The target is ribonuclease VapC from Actinomycetota.

Target sequence: MTVVVDSGFVLALARRRDPRHAEAVGILAELDEDLVTSPLALADLDRSVADALGDEARHAVWRDFERGAYAVRWWADALKETLAIAGDHPGLGLATASLVALAGRVNTRRVATFDEQFRTLTTPDGEAFVVLPADR

Starting nanobody, numbered sequentially along the chain: QWQLVESGGGLVQAGGSLRLSCTASGFTVSDAYMGWYRQTAGNEREWVAFIFGDGSASYADSVKGRFTISRDNAKNTVYLQMNSLKPEDTAVYYCAAWLFFRAGWSWGQGTPVTVSS

Structure prediction before any mutation:
């Protein structure tokens, strides 16, 4: 099974002093699923890690991806599906739209994120996301 | 087969110390996020500490300054040094590894720790 992760979740894991770090670790500890993201989310993550933590930290994150801590998926229709979703939701951005498309592609509703937009977005099949962390 | 074996638990008086050990087989501890969790009866497991692939560590607020996680790559072992123990630290302590090669958790059997007042 799979959980979609965005750049903000992985950044919170990588940045030990992030105020959400303990929450991100707690979410990871409850998972029994592969973590999956898109190349667009990875590009956002890389820039965020470099900006917040510098090159040593970004190289550590690259190594985690190379070693398989996270899967990166891009399929034949990924761009077309991403642009369609982005067109339907102005201001969503292509990285977030690619994660919505990815959730449909891997047939999951589960997303680990601190981006509140996912609480109102639907999957391509029209179902609500199961956002981690859960609402209180 | 991937295995994690904890040891070092036991009974200790409040204010005392224990060192827990977790030896891995089937994978290299530096190719995982390694951590310690604890659980009391009837409650969910609580994260205690992690050590990441680059050797950096993070801790739950409840144990910062008292507990230290470390890694010995030559022995393929992760340690949890627990100082200034409190009765609230009484739990079964589990070693856990987020294994990079399959992107998932492996868990030890747990080692009980009892801190008496």
């Amino acid at each position: 099974m799979t959980v979609v992760v965005d750049s903000g979740f992985v950044l919170a894991l990588a940045r030990r002093r992030d105020p959400r770090h303990a929450e991100a670790v707690g979410i990871l500890a409850e998972l029994d699923e592969d973590l999956v993201t898109s190349p667009l989310a990875l590009a956002d993550l890389d820039r965020s890690v470099a900006d917040a933590l510098g090159d040593e930290a970004r190289h550590a994150v690259w190594r985690d991806f190379e070693r398989g801590a996270y899967a990166v998926r891009w399929w034949a229709d990924a761009l077309k599906e991403t642009l369609a979703i982005a067109g339907d939701h102005p201001g969503l951005g292509l990285a977030t739209a690619s994660l919505v498309a990815l959730a449909g592609r891997v047939n999951t509703r589960r997303v680990a994120t601190f981006d509140e937009q996912f609480r109102t977005l639907t999957t391509p099949d029209g179902e609500a996301f199961v956002v981690l962390p859960a609402d209180r | 087969q991937w295995q994690l074996v904890e040891s070092g638990g036991g009974l200790v008086q409040a204010g005392g110390s224990l060192r827990l050990s977790c030896t891995a087989s089937g994978f290299t501890v530096s190719d995982a996020y390694m951590g310690w969790y604890r659980q009391t009866a009837g409650n969910e497991r609580e994260w205690v500490a992690f050590i990441f692939g680059d050797g950096s560590a993070s801790y739950a607020d409840s144990v910062k300054g008292r507990f230290t996680i470390s890694r010995d790559n030559a022995k393929n072992t992760v340690y949890l040094q627990m100082n200034s123990l409190k009765p609230e630290d009484t739990a079964v302590y589990y070693c856990a590894a987020w294994l990079f090669f399959r992107a998932g958790w492996s868990w030890g059997q747990g080692t009980p720790v009892t801190v008496s007042s």

All structures and effects on binding described here come from computation, not from experiment.

The first mutant, G53A in the nanobody's CDR2, leaves predicted binding about the same. Glycine makes no consistent contact with the target, and the added methyl group only grazes target D64. Binder F100 also comes to rest against D64, without evident benefit. The starting sequence remains the working design.

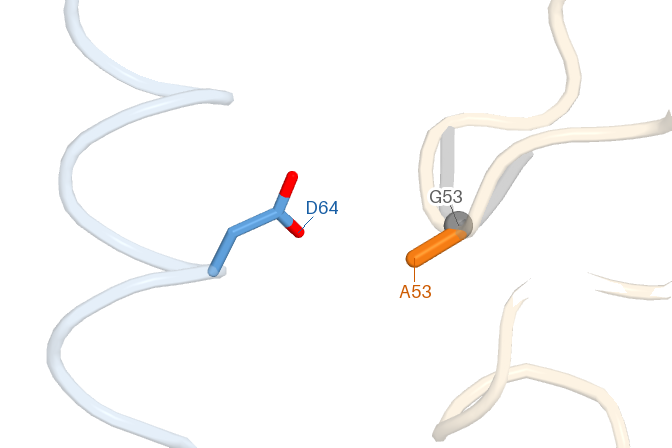
G53A is shown beside target D64, with the old side chain in gray, the new one in orange and the target's residues in blue. Each close-up shows one of several predicted models, with close polar atoms joined by dashes; only those that persist from model to model count as bonds in the text.

Y33W, in CDR1, gives a better predicted binder. The tyrosine lies against target D64 and hydrogen-bonds to it, whereas the tryptophan settles among target L13, L28, A69 and Y70. Burying a broad indole ring in this largely nonpolar patch is probably worth more than the lost hydrogen bond. The change enters the working design.

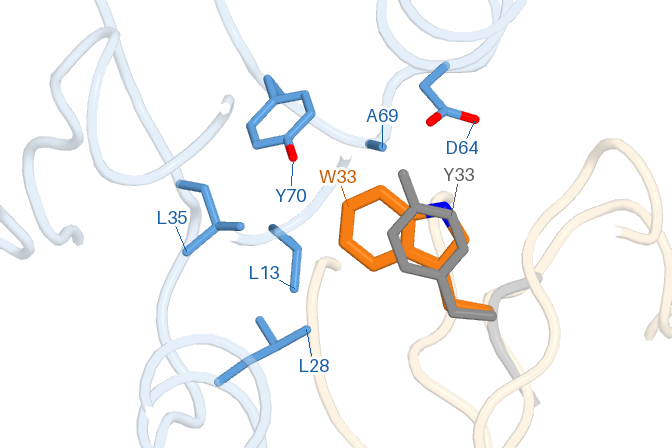
Y33W is shown with target L13, L28, L35, D64, A69 and Y70.

The CDR2 change F52Y diminishes predicted binding. Phenylalanine rests against target R16 and H21, but the mutant cannot be placed reliably on the target, so its contacts are unknown. The extra hydroxyl may be hard to accommodate, and F52 stays.

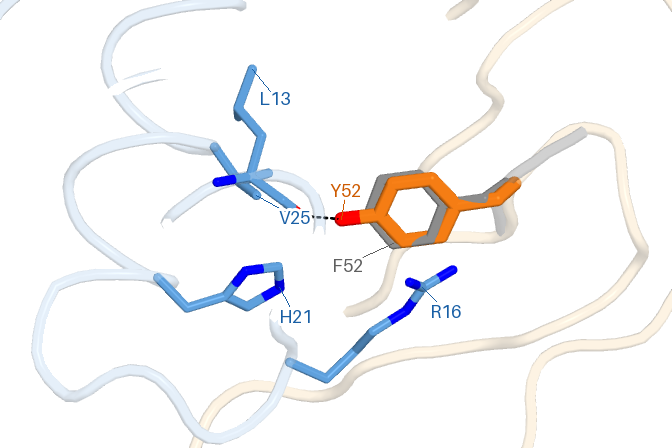
F52Y appears with target L13, R16, H21 and V25.

With W33F in CDR1, the nanobody is a far poorer predicted binder. Tryptophan spans target L13, L28, A69 and Y70, while phenylalanine yields no trustworthy model of the complex. Since tyrosine is also inferior here, a single aromatic ring seems too small for the patch. W33 is retained.

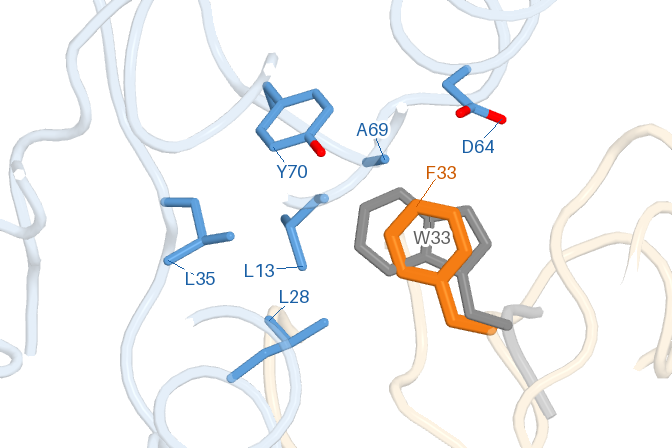
W33F is drawn among target L13, L28, L35, D64, A69 and Y70.

Combining S58N in CDR2 with W105L in CDR3 sharply diminishes predicted binding. In the working design, S58 touches target R16 and H21 and hydrogen-bonds to the histidine, while W105 covers target L28 and A29 and hydrogen-bonds to the L28 backbone. The double mutant has no dependable binding geometry, and the loss cannot be assigned to either change alone. Neither is kept.

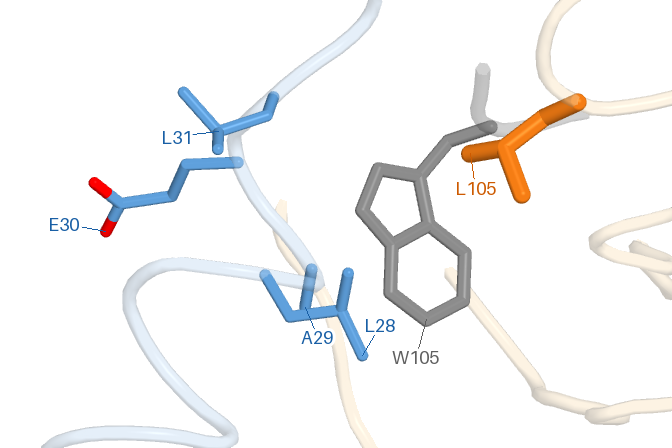
W105L is shown near target L28, A29, E30 and L31.

The single CDR3 change W105F makes little difference to predicted binding. Phenylalanine cannot donate the hydrogen bond to the target L28 backbone, but it still covers L28 and A29. New contacts may offset the loss: binder Y37 hydrogen-bonds to the backbone of target V25, binder A103 meets target E33, and binder W107 meets target A29. The working design keeps W105.

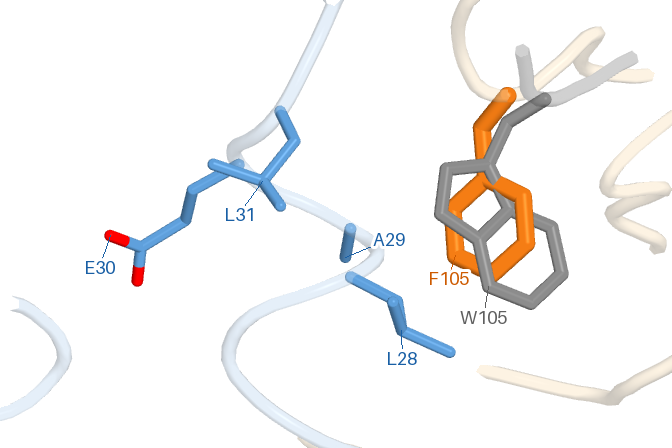
W105F appears beside target L28, A29, E30 and L31.

S30H, in CDR1, is neither a better nor a poorer predicted binder. Serine hydrogen-bonds to target R67 through its backbone, and histidine merely brushes that arginine. The position appears peripheral, with little for either side chain to do, and S30 stays.

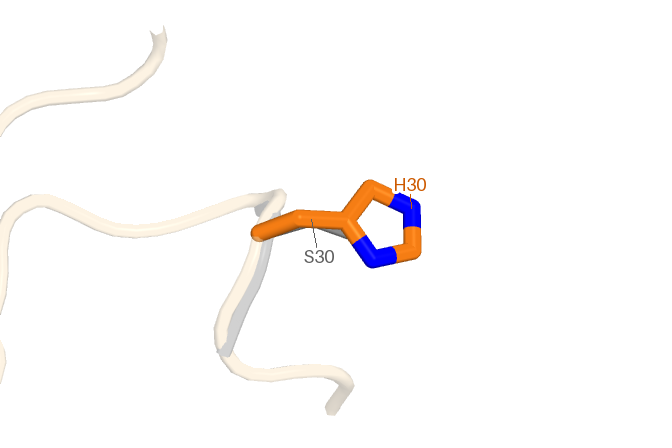
S30H is shown with no target residue close enough to be drawn.

Made again, now with W33 present, the CDR2 change G53A boosts predicted binding. Glycine makes only glancing contact with target R67, and alanine lightly touches both D64 and R67. These contacts hardly explain the gain. Alanine may restrict the loop in a way that helps only alongside W33, which would fit its lack of effect in the starting sequence. A53 joins the working design.

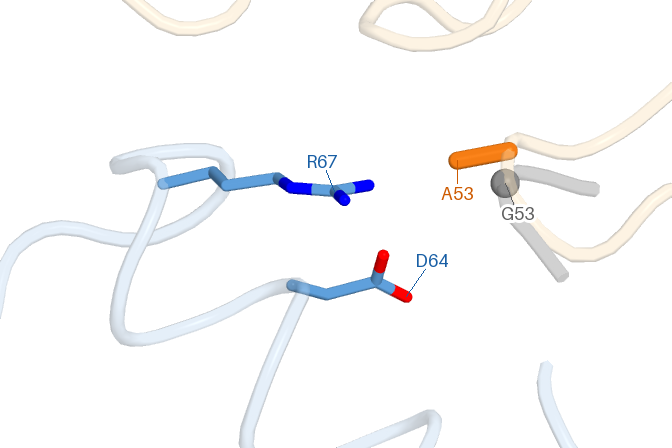
G53A is drawn with target D64 and R67.

The CDR3 double mutant carrying A103N and W105D is a poorer predicted binder. Position 103 shifts its contact from target D34 to D32. Aspartate at 105 gives up the tryptophan's hold on target L28 and A29, hydrogen bond included, and finds no lasting partner. Elsewhere, binder W33 gains packing and a hydrogen bond with target D64 and binder F50 reaches target L28, but binder W98 and F100 lose target L35 and A69, respectively. A short carboxylate seems ill suited to a nonpolar surface bordered by acidic residues, although the two changes are not separated. Both are dropped.

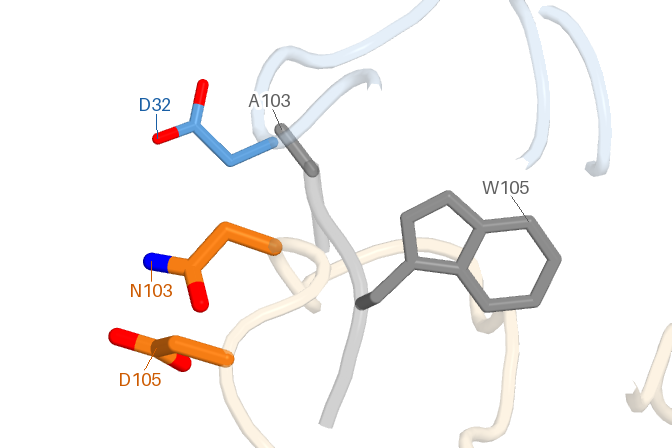
W105D and A103N are shown with target D32, with the old binder laid onto the new pose.

Predicted binding is greatly diminished when F52S and S58F are made together in CDR2. The working design sets F52 against target R16 and uses S58 to hydrogen-bond to target H21, while the mutant finds no reliable placement. The exchange removes a ring from one site and replaces a small hydrogen-bonding group with a bulky one at the other, and either could be responsible. The working design is unchanged.

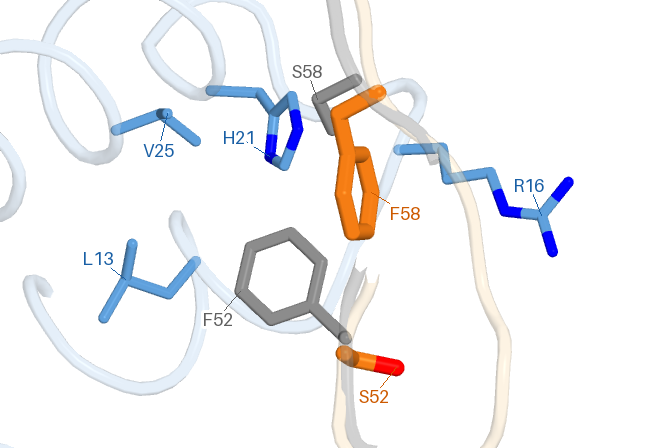
S58F and F52S appear with target L13, R16, H21 and V25.

Pairing F52N in CDR2 with W105L in CDR3 leaves predicted binding roughly level. Asparagine loses the contact with target R16, and leucine keeps target A29 but neither the packing nor the hydrogen bond with L28. The salt bridge from binder D31 to target R67 also goes. In apparent compensation, binder W33 meets target D64, binder F50 meets target L28, and binder Y37 hydrogen-bonds to the backbone of target V25. The pair is not adopted, but it suggests that neither ring is indispensable. That casts suspicion on position 58 in the two double mutants that alter it, though it does not prove the case.

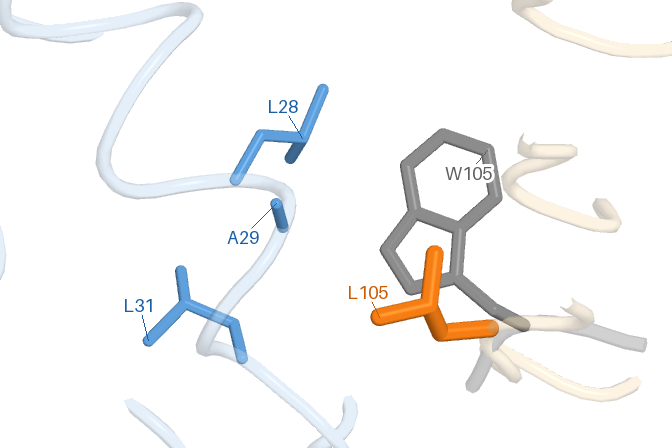
W105L is drawn beside target L28, A29 and L31.

Repeated with A53 next to it in CDR2, F52Y gives a far poorer predicted binder. Tyrosine keeps the phenylalanine's contact with target R16, adds packing against L13 and hydrogen-bonds to the L13 backbone. Binder W33, Y37 and W47 gain contacts with target D64, V25 and H21, respectively, while binder D31 loses its salt bridge to target R67. The previous mutant loses that bridge without a net penalty, so the contacts do not account for so large a drop. F52 is again retained.

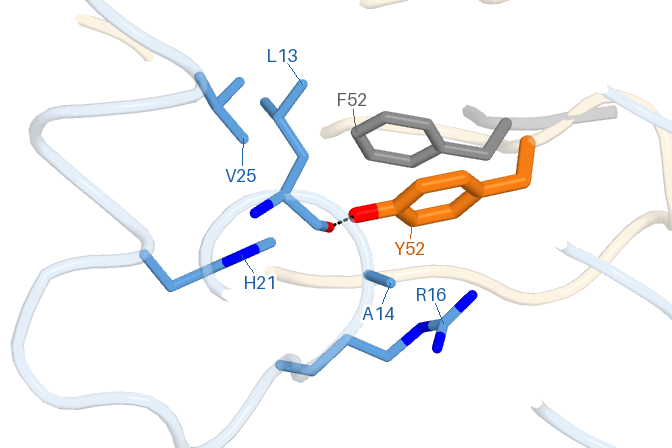
F52Y is shown among target L13, A14, R16, H21 and V25.

Together, F101G and A103K in CDR3 strongly boost predicted binding. Where phenylalanine only skims target R67, glycine forms a backbone-to-backbone hydrogen bond with target G68. Lysine lies against target D34, as alanine does, and binder F52 gains a contact with target L28. Glycine plausibly lets the main chain approach more closely, and a positive charge should complement the acidic run of target D32, E33 and D34. Their separate contributions are unknown, and both pass into the working design.

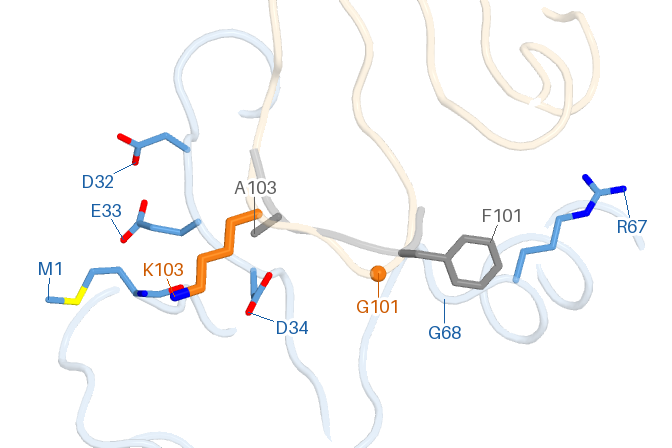
A103K and F101G appear with target M1, D32, E33, D34, R67 and G68.

The mutant with W33F in CDR1 and K103S in CDR3 is a much poorer predicted binder. Tryptophan at this stage contacts target L28, L35, A69 and Y70, of which phenylalanine reaches only L28 and A69. Serine at 103 gives up the positive charge, though it touches target E33 and hydrogen-bonds to D34. Binder S56 gains a hydrogen bond to target R16, and binder F52 loses target L28. The earlier result for W33F alone makes the underfilled patch a likely cause, but K103S may contribute. Neither change is carried forward.

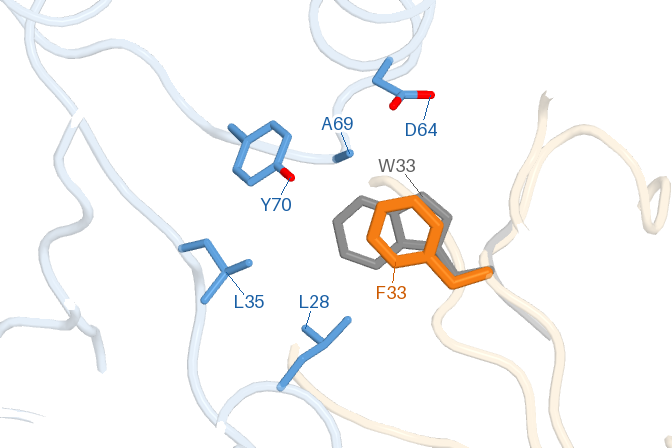
W33F is shown with target L28, L35, D64, A69 and Y70.

S56T, in CDR2, has no appreciable effect on predicted binding. Serine has no stable partner on the target, whereas threonine leans on target R16, and binder F52 picks up target V25. These additions presumably bury too little surface to matter, and S56 remains.

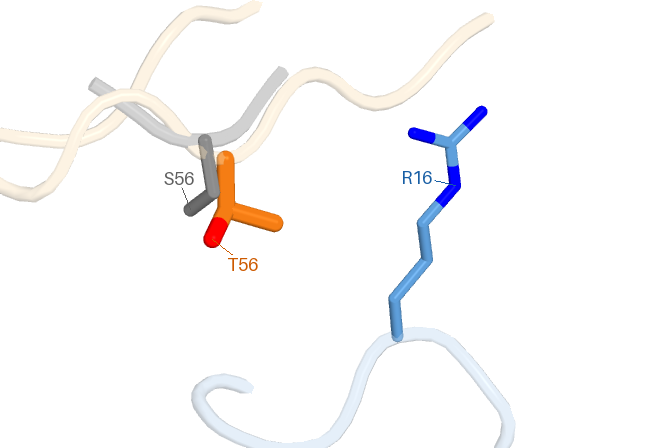
S56T is drawn next to target R16.

In CDR3, W98Y diminishes predicted binding. Tryptophan lies across target L28, L31 and L35. Tyrosine holds L28 and L35 and adds a hydrogen bond to the backbone of target E33, but it no longer reaches L31. As at binder position 33, nonpolar coverage appears to outweigh a hydrogen bond. The working design keeps W98.

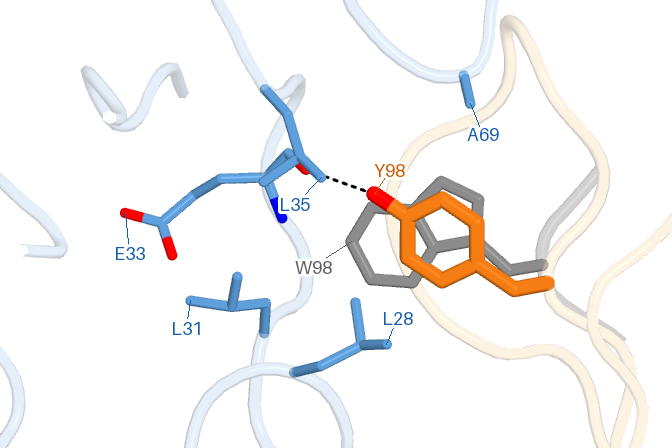
W98Y appears among target L28, L31, E33, L35 and A69.

F100M, also in CDR3, yields a poorer predicted binder. The phenyl ring lies along target R67, G68 and A69, while methionine touches R67 and A69 but misses G68. A flat, rigid ring probably fits over the glycine backbone better than a flexible chain does. A new contact between binder W33 and target D64 does not make up the difference, and F100 stays.

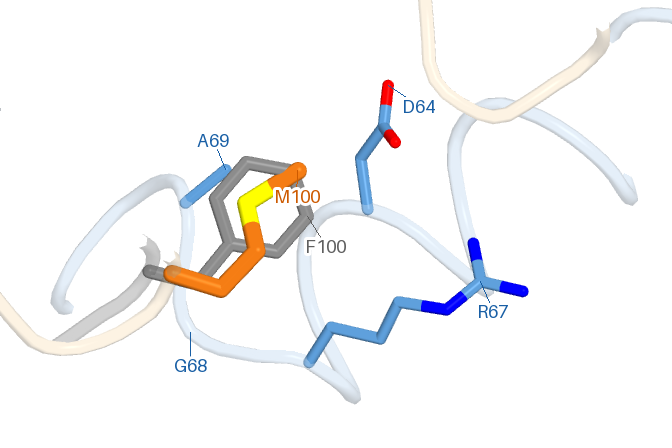
F100M is shown with target D64, R67, G68 and A69.

The best design of the series carries Y33W, G53A, F101G and A103K. It is a far better predicted binder than the starting nanobody, and its interface is modelled with confidence.

Final sequence: QWQLVESGGGLVQAGGSLRLSCTASGFTVSDAWMGWYRQTAGNEREWVAFIFADGSASYADSVKGRFTISRDNAKNTVYLQMNSLKPEDTAVYYCAAWLFGRKGWSWGQGTPVTVSS

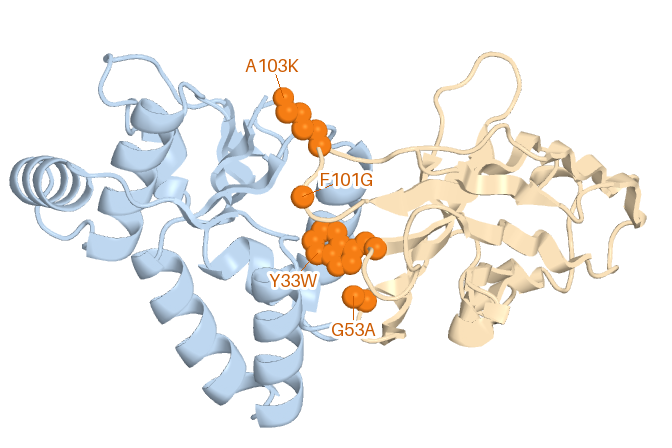
The whole final complex is shown with the target in pale blue, the binder in pale orange and the side chains that differ from the start as orange spheres.

Against this VapC, the predictions favor a binder that covers the nonpolar surface around target L28, L31, L35 and A69 with large aromatic side chains: tryptophan at binder positions 33 and 98, and phenylalanine at 100. Binder Y37, W47, F50, F52 and W105 extend that cover along the target helix bearing V25, L28 and A29. Position 105 is more forgiving, accepting phenylalanine and, in one pairing, leucine.

Around this core, the favored design makes well-matched polar contacts. Binder D31 forms a salt bridge with target R67, and a small serine at 58 hydrogen-bonds to target H21. Glycine at 101 and lysine at 103 are favored as a pair, the first bonding to the backbone of target G68 and the second lying against target D34. Alanine is preferred to glycine at 53 once W33 is present.

The predictions argue against smaller rings at 33 or 98, methionine at 100 and tyrosine at 52. With less certainty, because the evidence comes from double mutants, they also disfavor larger residues at 58 and aspartate at 105. On this surface, an added hydrogen bond is not expected to repay the loss of broad nonpolar contact.